The starting design is a 94-residue helical minibinder that lies across the MAGE domain of human Non-structural maintenance of chromosomes element 3 homolog.

Target: LELKVSELVQFLLIKDQKKIPIKRADILKHVIGDYKDIFPDLFKRAAERLQYVFGYKLVELEPKSNTYILINTLEPVEEDAEMRGDQGTPTTGLLMIVLGLIFMKGNTIKETEAWDFLRRLGVYPTKKHLIFGDPKKLITEDFVRQRYLEYRRIPHTDPVDYEFQWGPRTNLETSKMKVLKFVAKVHNQDPKDWPAQYCEA

Starting binder: FEDAFVKIREKIQSEEGVTEHEVQIRFWLKLGPNITYKNVSKNPKVIKLEKKLFRLIRKLDDAIDNGDSEEEIDDLYDQVRDAFKEVFDAFLAQ

Folding the sequences together gives this model.
């Protein structure tokens, strides 16, 4: 039992590295195997251990989705940003900018508008990027698979166009107020300088 | 919104001897790594062991993505398991 709890915690930590939601079926198949009868207890114990030792909360991505993510519940710190191996990366900065842009544009943005902005920052949908590799793949595939973004075809468009919205992971990991505060910090302004967004957040 | 980010990039770009590659590195690192989190434990030994664990988990993930040999991947799993035990033992002992 204790060995299986440890295996489950390790599996969850490893899988969380890619930020792809973890399906209950994958847990049952790869970790639990023949121990289905005690799975609820193992799951509960693993969740408790994740919180107690690491400060991660194991949460279901959407109601009745049987799909889970890990949320860091510890408070952020400004000093010594290199202390933990799980701190932000350049891709986190890109994600935050895209989330902020979506928010500023009324919670949805056409793909074409998003790329028009990103080109001004040196990020192109058609060019390899030194840091991001293939930015089109990163934004339209990776962030979507991770459920940070939703990427939907806009009906009745000719030529076909798509739009981005916040995905369910974003709503669990952050908030409109946190994104607005990031935007304000970058602009060296107060979140209240965006009255409509401040009220919504 | 948009203009502030462009101005940041332009300021970096205006520095003498800075290539476009360096502009991208400086810009995205300035924005990206601003969020870190406290550890549950304040014990320096536990913190060091935790850093080792997550570094090994990252190495394992990279090895899988790169299609490294099954032997190398299995070795990394063993190292992750061992590092995981070290964290738990040190955390419980504090």
């Amino acid at each position: 039992l204790e060995l299986k709890v440890s295996e489950l915690v390790q599996f969850l930590l490893i899988k969380d590295q890619k930020k792809i939601p973890i399906k209950r079926a994958d847990i049952l198949k790869h970790v639990i195997g023949d121990y289905k009868d005690i799975f609820p207890d193992l799951f509960k114990r693993a969740a408790e251990r994740l919180q107690y030792v690491f400060g991660y909360k194991l949460v279901e991505l959407e109601p009745k989705s049987n799909t889970y993510i890990l949320i860091n519940t510890l408070e952020p710190v400004e000093e010594d940003a290199e202390m933990r191996g799980d701190q932000g990366t350049p891709t986190t900065g890109l994600l935050m900018i895209v989330l902020g842009l979506i928010f500023m544009k009324g919670n949805t943005i056409k793909e074409t508008e998003a790329w028009d902005f990103l080109r001004r920052l040196g990020v192109y949908p058609t060019k390899k990027h030194l840091i991001f590799g293939d930015p089109k793949k990163l934004i339209t595939e990776d962030f979507v698979r991770q459920r940070y973004l939703e990427y939907r075809r806009i009906p009745h468009t000719d030529p076909v166009d798509y739009e981005f919205q916040w995905g369910p992971r974003t709503n669990l990991e952050t908030s409109k107020m946190k994104v607005l505060k990031f935007v304000a910090k970058v602009h060296n302004q107060d979140p209240k300088d965006w009255p409509a967004q401040y009220c919504e957040a | 919104f948009e203009d502030a980010f462009v101005k940041i990039r332009e300021k970096i770009q205006s520095e003498e001897g800075v290539t476009e590659h360096e502009v991208q590195i400086r810009f995205w690192l300035k924005l990206g790594p601003n969020i870190t989190y406290k550890n549950v434990s304040k014990n320096p030994k536990v913190i060091k062991l935790e850093k080792k664990l997550f570094r090994l988990i990252r190495k394992l993930d990279d090895a899988i993505d790169n299609g490294d040999s099954e032997e190398e991947i299995d070795d990394l799993y063993d190292q992750v398991r061992d590092a995981f035990k070290e964290v738990f033992d040190a955390f419980l002992a504090q």

The binder's first two helices cover a hydrophobic patch around target Ile97 and Leu121. A loop pairs with the backbone of target Val77, and the other two helices rest against target Ile14, Lys18 and Phe54. All structures and binding outcomes here are computed, and none has been measured. Each trial mutates the best design so far, called the parent.

Trial 1 changes Asp61 to Asn in the binder's third helix, where the aspartate touches target Gln17 and forms a salt bridge with Lys18. Predicted affinity is far higher, and this variant becomes the parent. Asn61 gives up the salt bridge but hydrogen bonds to target Gln17 and the backbone of Ile14. An amide can donate hydrogen bonds where a carboxylate cannot, which probably explains the gain.

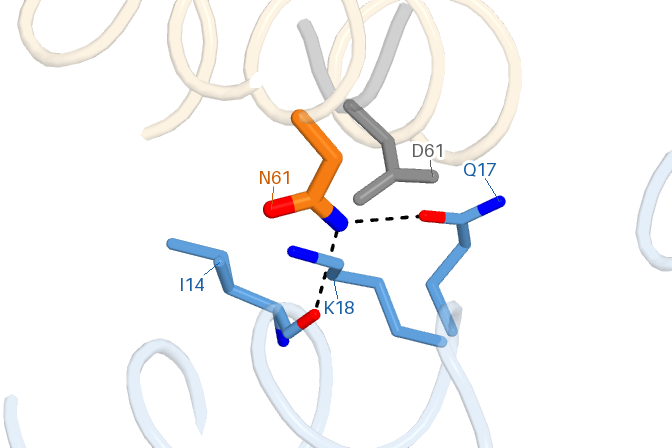
Asp61 to Asn, with the old side chain gray, the new one orange, and target Ile14, Gln17 and Lys18 blue. Here and below, any dashes link polar atoms that lie close in one sampled model; the description keeps to bonds found in a majority of the models.

Trial 2 tries Leu29 to Tyr, at a second-helix position with no steady target contact in the parent. Predicted binding is essentially unchanged, so the parent stays. The ring reaches target Pro90 and Ile131, apparently adding little.

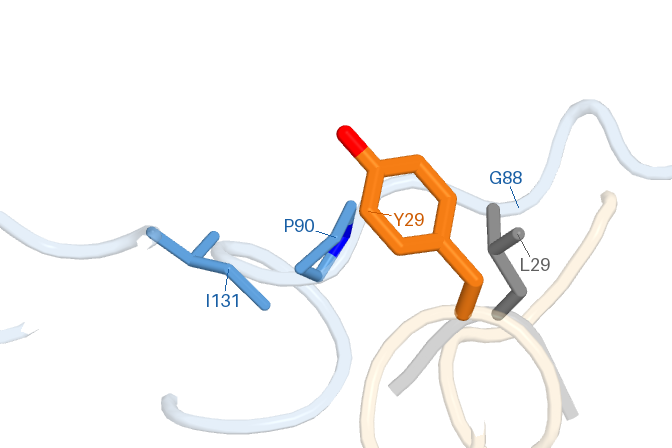
Leu29 to Tyr, with target Gly88, Pro90 and Ile131.

Trial 3 combines Arg9 to Trp, Gly32 to Thr and Val40 to Phe. First-helix Arg9 hydrogen bonds to the backbone of target Arg120. In the loop, Gly32 grazes target Thr89, while Val40 meets target Val53, Phe54 and Leu74. The calculation disfavors the set, and it is dropped. Trp9 loses the hydrogen bond, Thr32 contacts target Gly88 and Thr89, and Phe40 trades target Val53 for Tyr52 and Gly55. The added bulk may shift the fit, though no single mutation can be blamed.

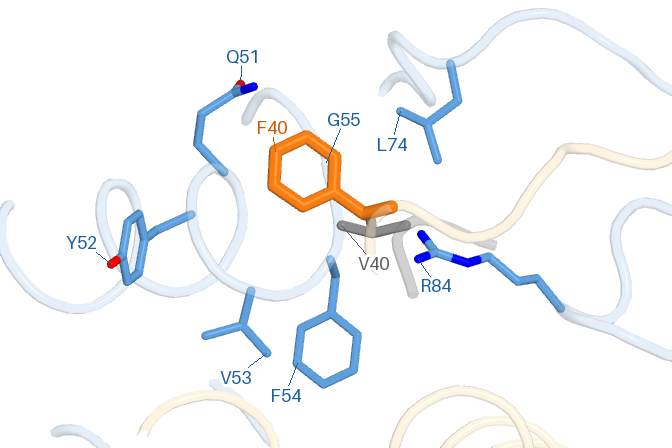
Val40 to Phe, with target Tyr52, Val53, Phe54, Gly55 and Leu74.

Trial 4 makes Phe1 to Tyr, plus Arg58 to Asn and Asp65 to Ile in the third helix. Phe1 nestles against target Leu101 and Val183, Arg58 bonds to the backbone of target Gly85, and Asp65 pairs with target Lys18. This variant is expected to be a weaker binder and is set aside. Tyr1 and Asn58 find new hydrogen bonds, but the Lys18 salt bridge disappears, as do the bonds from binder position 1 to target His187 and from Asn61 to target Gln17. Those losses may outweigh the gains.

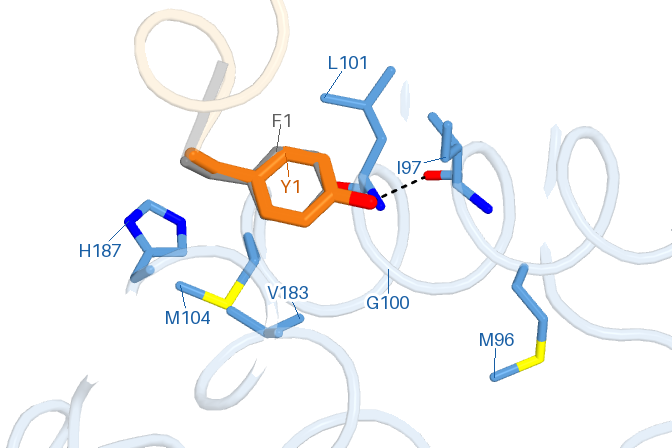
Phe1 to Tyr, with target Ile97, Leu101, Val183 and His187.

Trial 5 changes Lys51 to Leu and Phe54 to Glu, both in the binder's third helix. The lysine touches target Met83, and the ring lies against target Leu13, Phe54 and Tyr56. The calculation has no clear preference, and the parent stands. Leu51 now touches target Arg84, and Glu54 forms a salt bridge with that arginine, perhaps offsetting the lost aromatic packing.

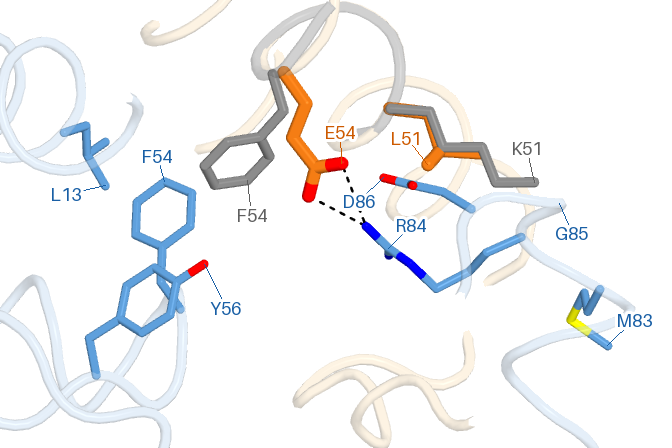
Binder Phe54 to Glu and Lys51 to Leu, with target Leu13, Phe54, Tyr56, Met83 and Arg84.

Trial 6 pairs Val6 to Gln with Arg9 to Val, at first-helix positions that both contact target Arg120. Predicted affinity holds level, and neither is kept. Val9 loses the backbone hydrogen bond, while Gln6 makes its own bond to Arg120, possibly compensating.

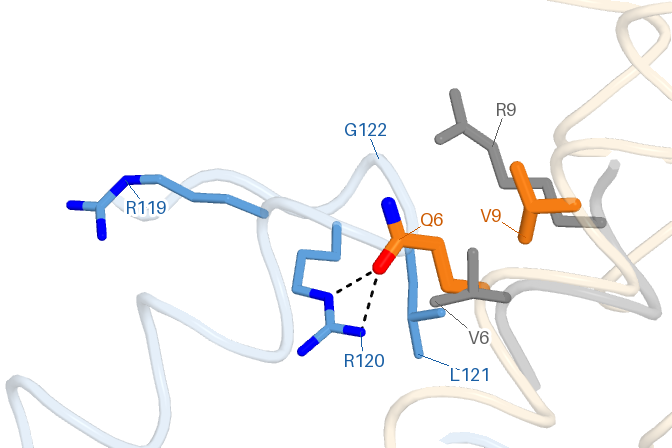
Arg9 to Val and Val6 to Gln, with target Arg120 and Leu121.

Trial 7 moves to the fourth helix with Phe84 to Leu and Phe88 to Ile. Phe84 contacts target Ser6, Val9, Gln10, Leu13 and Phe54, and Phe88 contacts target Arg49 and Val53. The pair is predicted to improve binding slightly and is carried forward. Both new side chains touch less of the target, but binder Tyr77 and Val80 now reach target Gln10. Smaller residues may let the helix settle more comfortably.

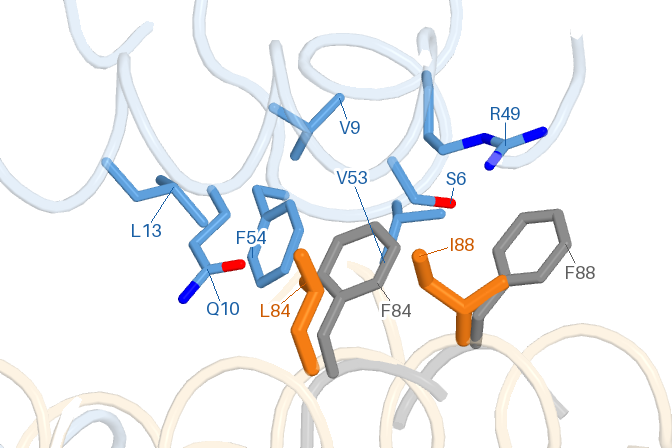
Phe84 to Leu and Phe88 to Ile, with target Val9, Gln10, Arg49 and Phe54.

Trial 8 brings together Phe5 to Val, Leu31 to Tyr and Asn39 to Asp. Phe5 and Leu31 converge on target Ile97 from the first two helices, while Asn39 in the loop skims target Leu74. Computed binding is about the same, leaving the parent in place. Val5 lets go of target Phe182 and Val186 and Tyr31 picks them up, suggesting that one position can cover for the other.

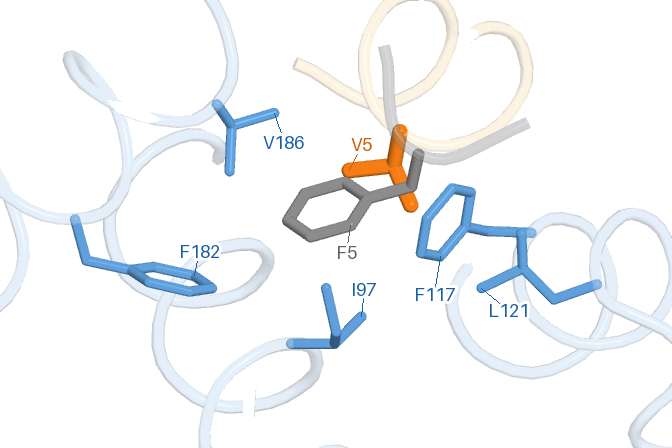
Phe5 to Val, with target Ile97, Phe117, Leu121, Phe182 and Val186.

Trial 9 tests Glu2 to Phe, Thr36 to Ala and Phe91 to Ala. Glu2 touches target Phe117, Thr36 pairs with target Val77, and fourth-helix Phe91 leans on target Tyr52 and Val53. Predicted affinity hardly moves, and the parent is retained. Phe2 adds target Leu101 and Lys105, while Ala91 loses Tyr52. Ala36 keeps the Val77 bond, presumably because it involves only backbone atoms.

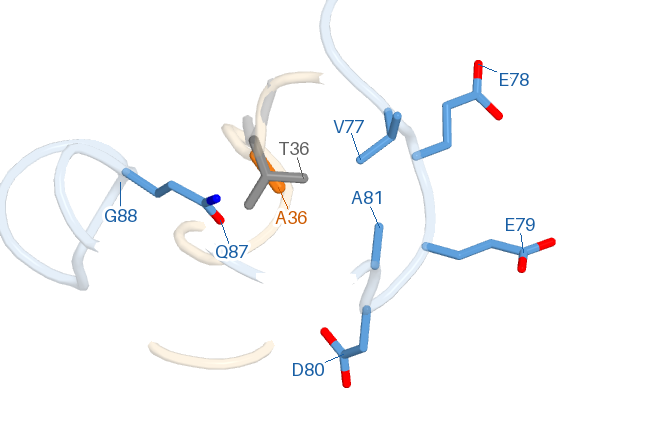
Thr36 to Ala, with target Val77 and Gln87.

Trial 10 changes Phe5 to Leu, His21 to Glu and Leu31 to Ile. Phe5 and Leu31 share the patch around target Ile97, and second-helix His21 touches target Leu130. The calculation slightly favors this set, which becomes the parent. Glu21 keeps its neighbor, and Leu5 releases target Phe182, which binder Ile31 and Phe1 now contact. This repacking may help, although the mutations' effects cannot be separated.

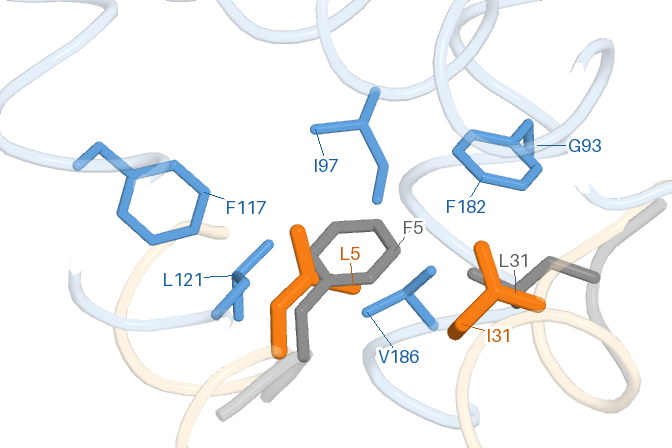
Phe5 to Leu and Leu31 to Ile, with target Ile97, Phe117, Leu121 and Phe182.

Trial 11 makes Leu29 to Lys, where the leucine still has no lasting target contact. Expected binding is similar, and the mutation is not kept. Lysine finds no partner either, suggesting that this position contributes little.

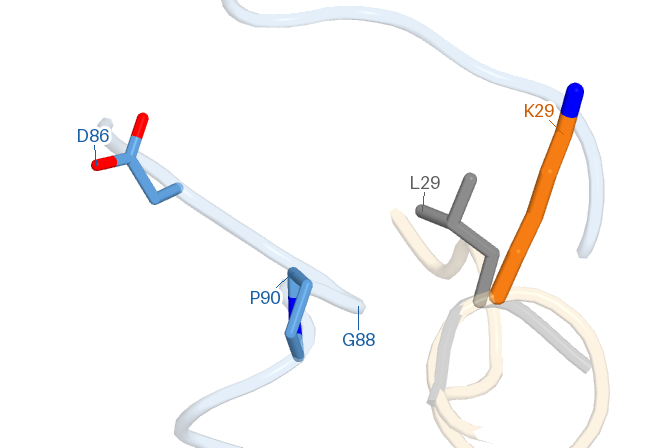
Leu29 to Lys, with target Asp86, Gly88 and Pro90.

Trial 12 combines Trp28 to Gly with Tyr37 to Phe. Second-helix Trp28 sits among target Leu94, Ile97, Leu121, Ile131 and Phe132, while Tyr37 in the loop touches target Asn72 and Pro76. The prediction is roughly a tie, so the parent remains. Gly28 loses nearly all of that packing, and Phe37 adds target Leu74 and Asp86. The contacts do not explain why removing so large a side chain is tolerated.

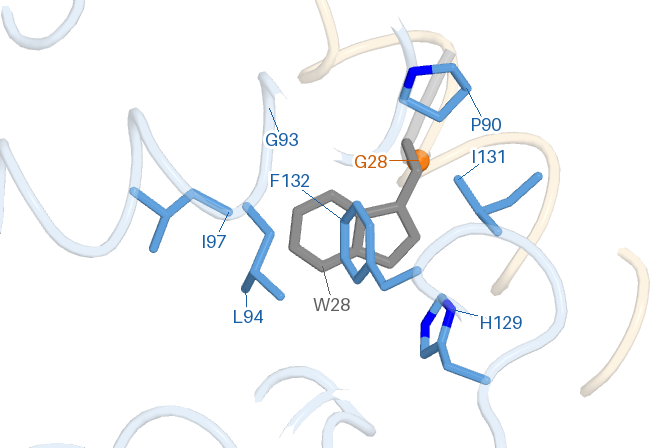
Trp28 to Gly, with target Leu94, Ile97, Ile131 and Phe132.

Trial 13 groups Arg9 to Tyr, Leu29 to Lys and Phe91 to Ala. Arg9 bonds to target Arg120, Leu29 lacks a steady partner, and Phe91 meets target Tyr52 and Val53. Predicted affinity is comparable, and nothing is carried forward. Tyr9 loses the hydrogen bond but still touches target Leu121, and Ala91 retains Val53, so the lost contacts appear dispensable.

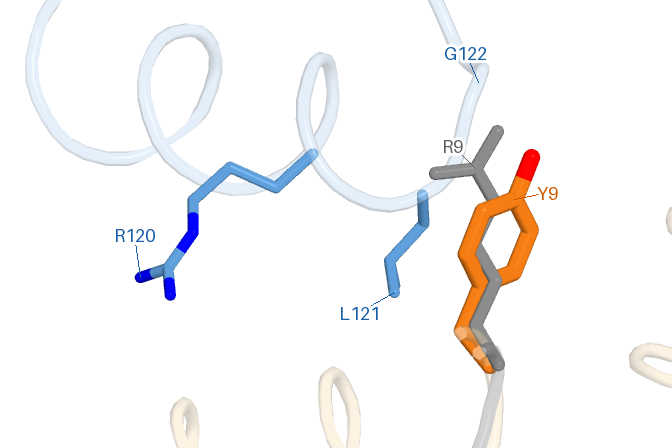
Arg9 to Tyr, with target Arg120, Leu121 and Gly122.

Trial 14 tries Ile25 to Trp and Leu84 to Glu. Second-helix Ile25 touches target Leu130, and Leu84 touches target Val9, Gln10 and Phe54. The calculation finds little difference, and the parent holds. Trp25 gains target Ile131 while Glu84 loses target Phe54, changes that may cancel.

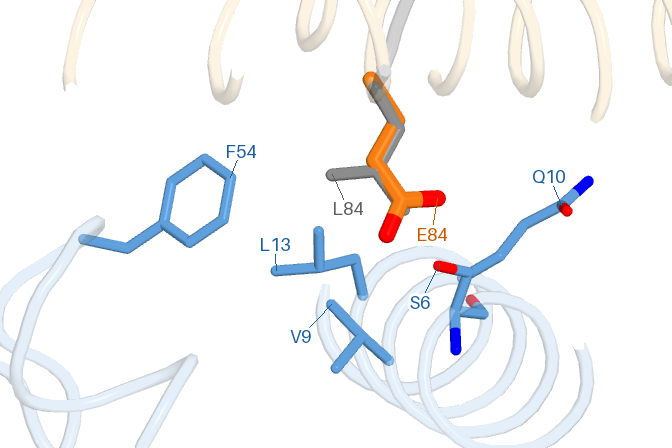
Leu84 to Glu, with target Val9, Gln10 and Phe54.

The best design overall comes from trial 10 and carries Phe5 to Leu, His21 to Glu, Leu31 to Ile, Asp61 to Asn, Phe84 to Leu and Phe88 to Ile. It is expected to be a much stronger binder than the start, with moderate confidence in its modelled interface.

Final binder: FEDALVKIREKIQSEEGVTEEEVQIRFWLKIGPNITYKNVSKNPKVIKLEKKLFRLIRKLNDAIDNGDSEEEIDDLYDQVRDALKEVIDAFLAQ

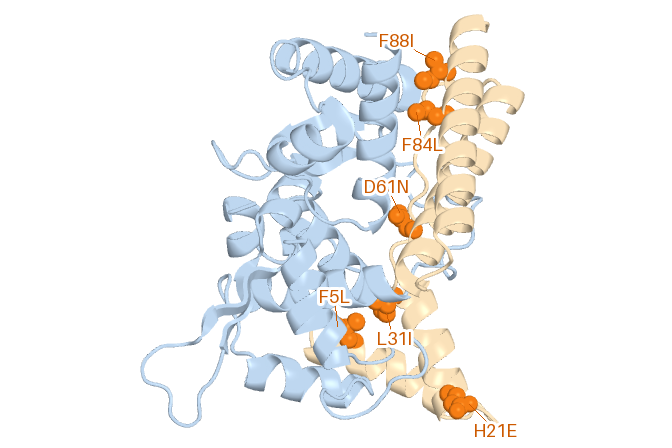
The final complex, with the target pale blue, the binder pale orange, and side chains that differ from the start as orange spheres.

Against this target, the predictions most clearly favor a neutral amide at binder position 61, hydrogen bonding to target Ile14 and Gln17. More mildly, and only as tested in groups, they favor aliphatic side chains at binder positions 84 and 88, and at 5 and 31 against the target's Ile97 patch. Binder Phe1, Trp28 and Phe54 supply much of the remaining packing, although variants replacing either of the last two hold level. Binder position 36 works through its backbone, and position 29 accepts varied chemistry. The combinations to avoid are added bulk at binder positions 9, 32 and 40, and Tyr1 with Asn58 and Ile65, a set that disrupts the polar contacts to target Gln17 and Lys18.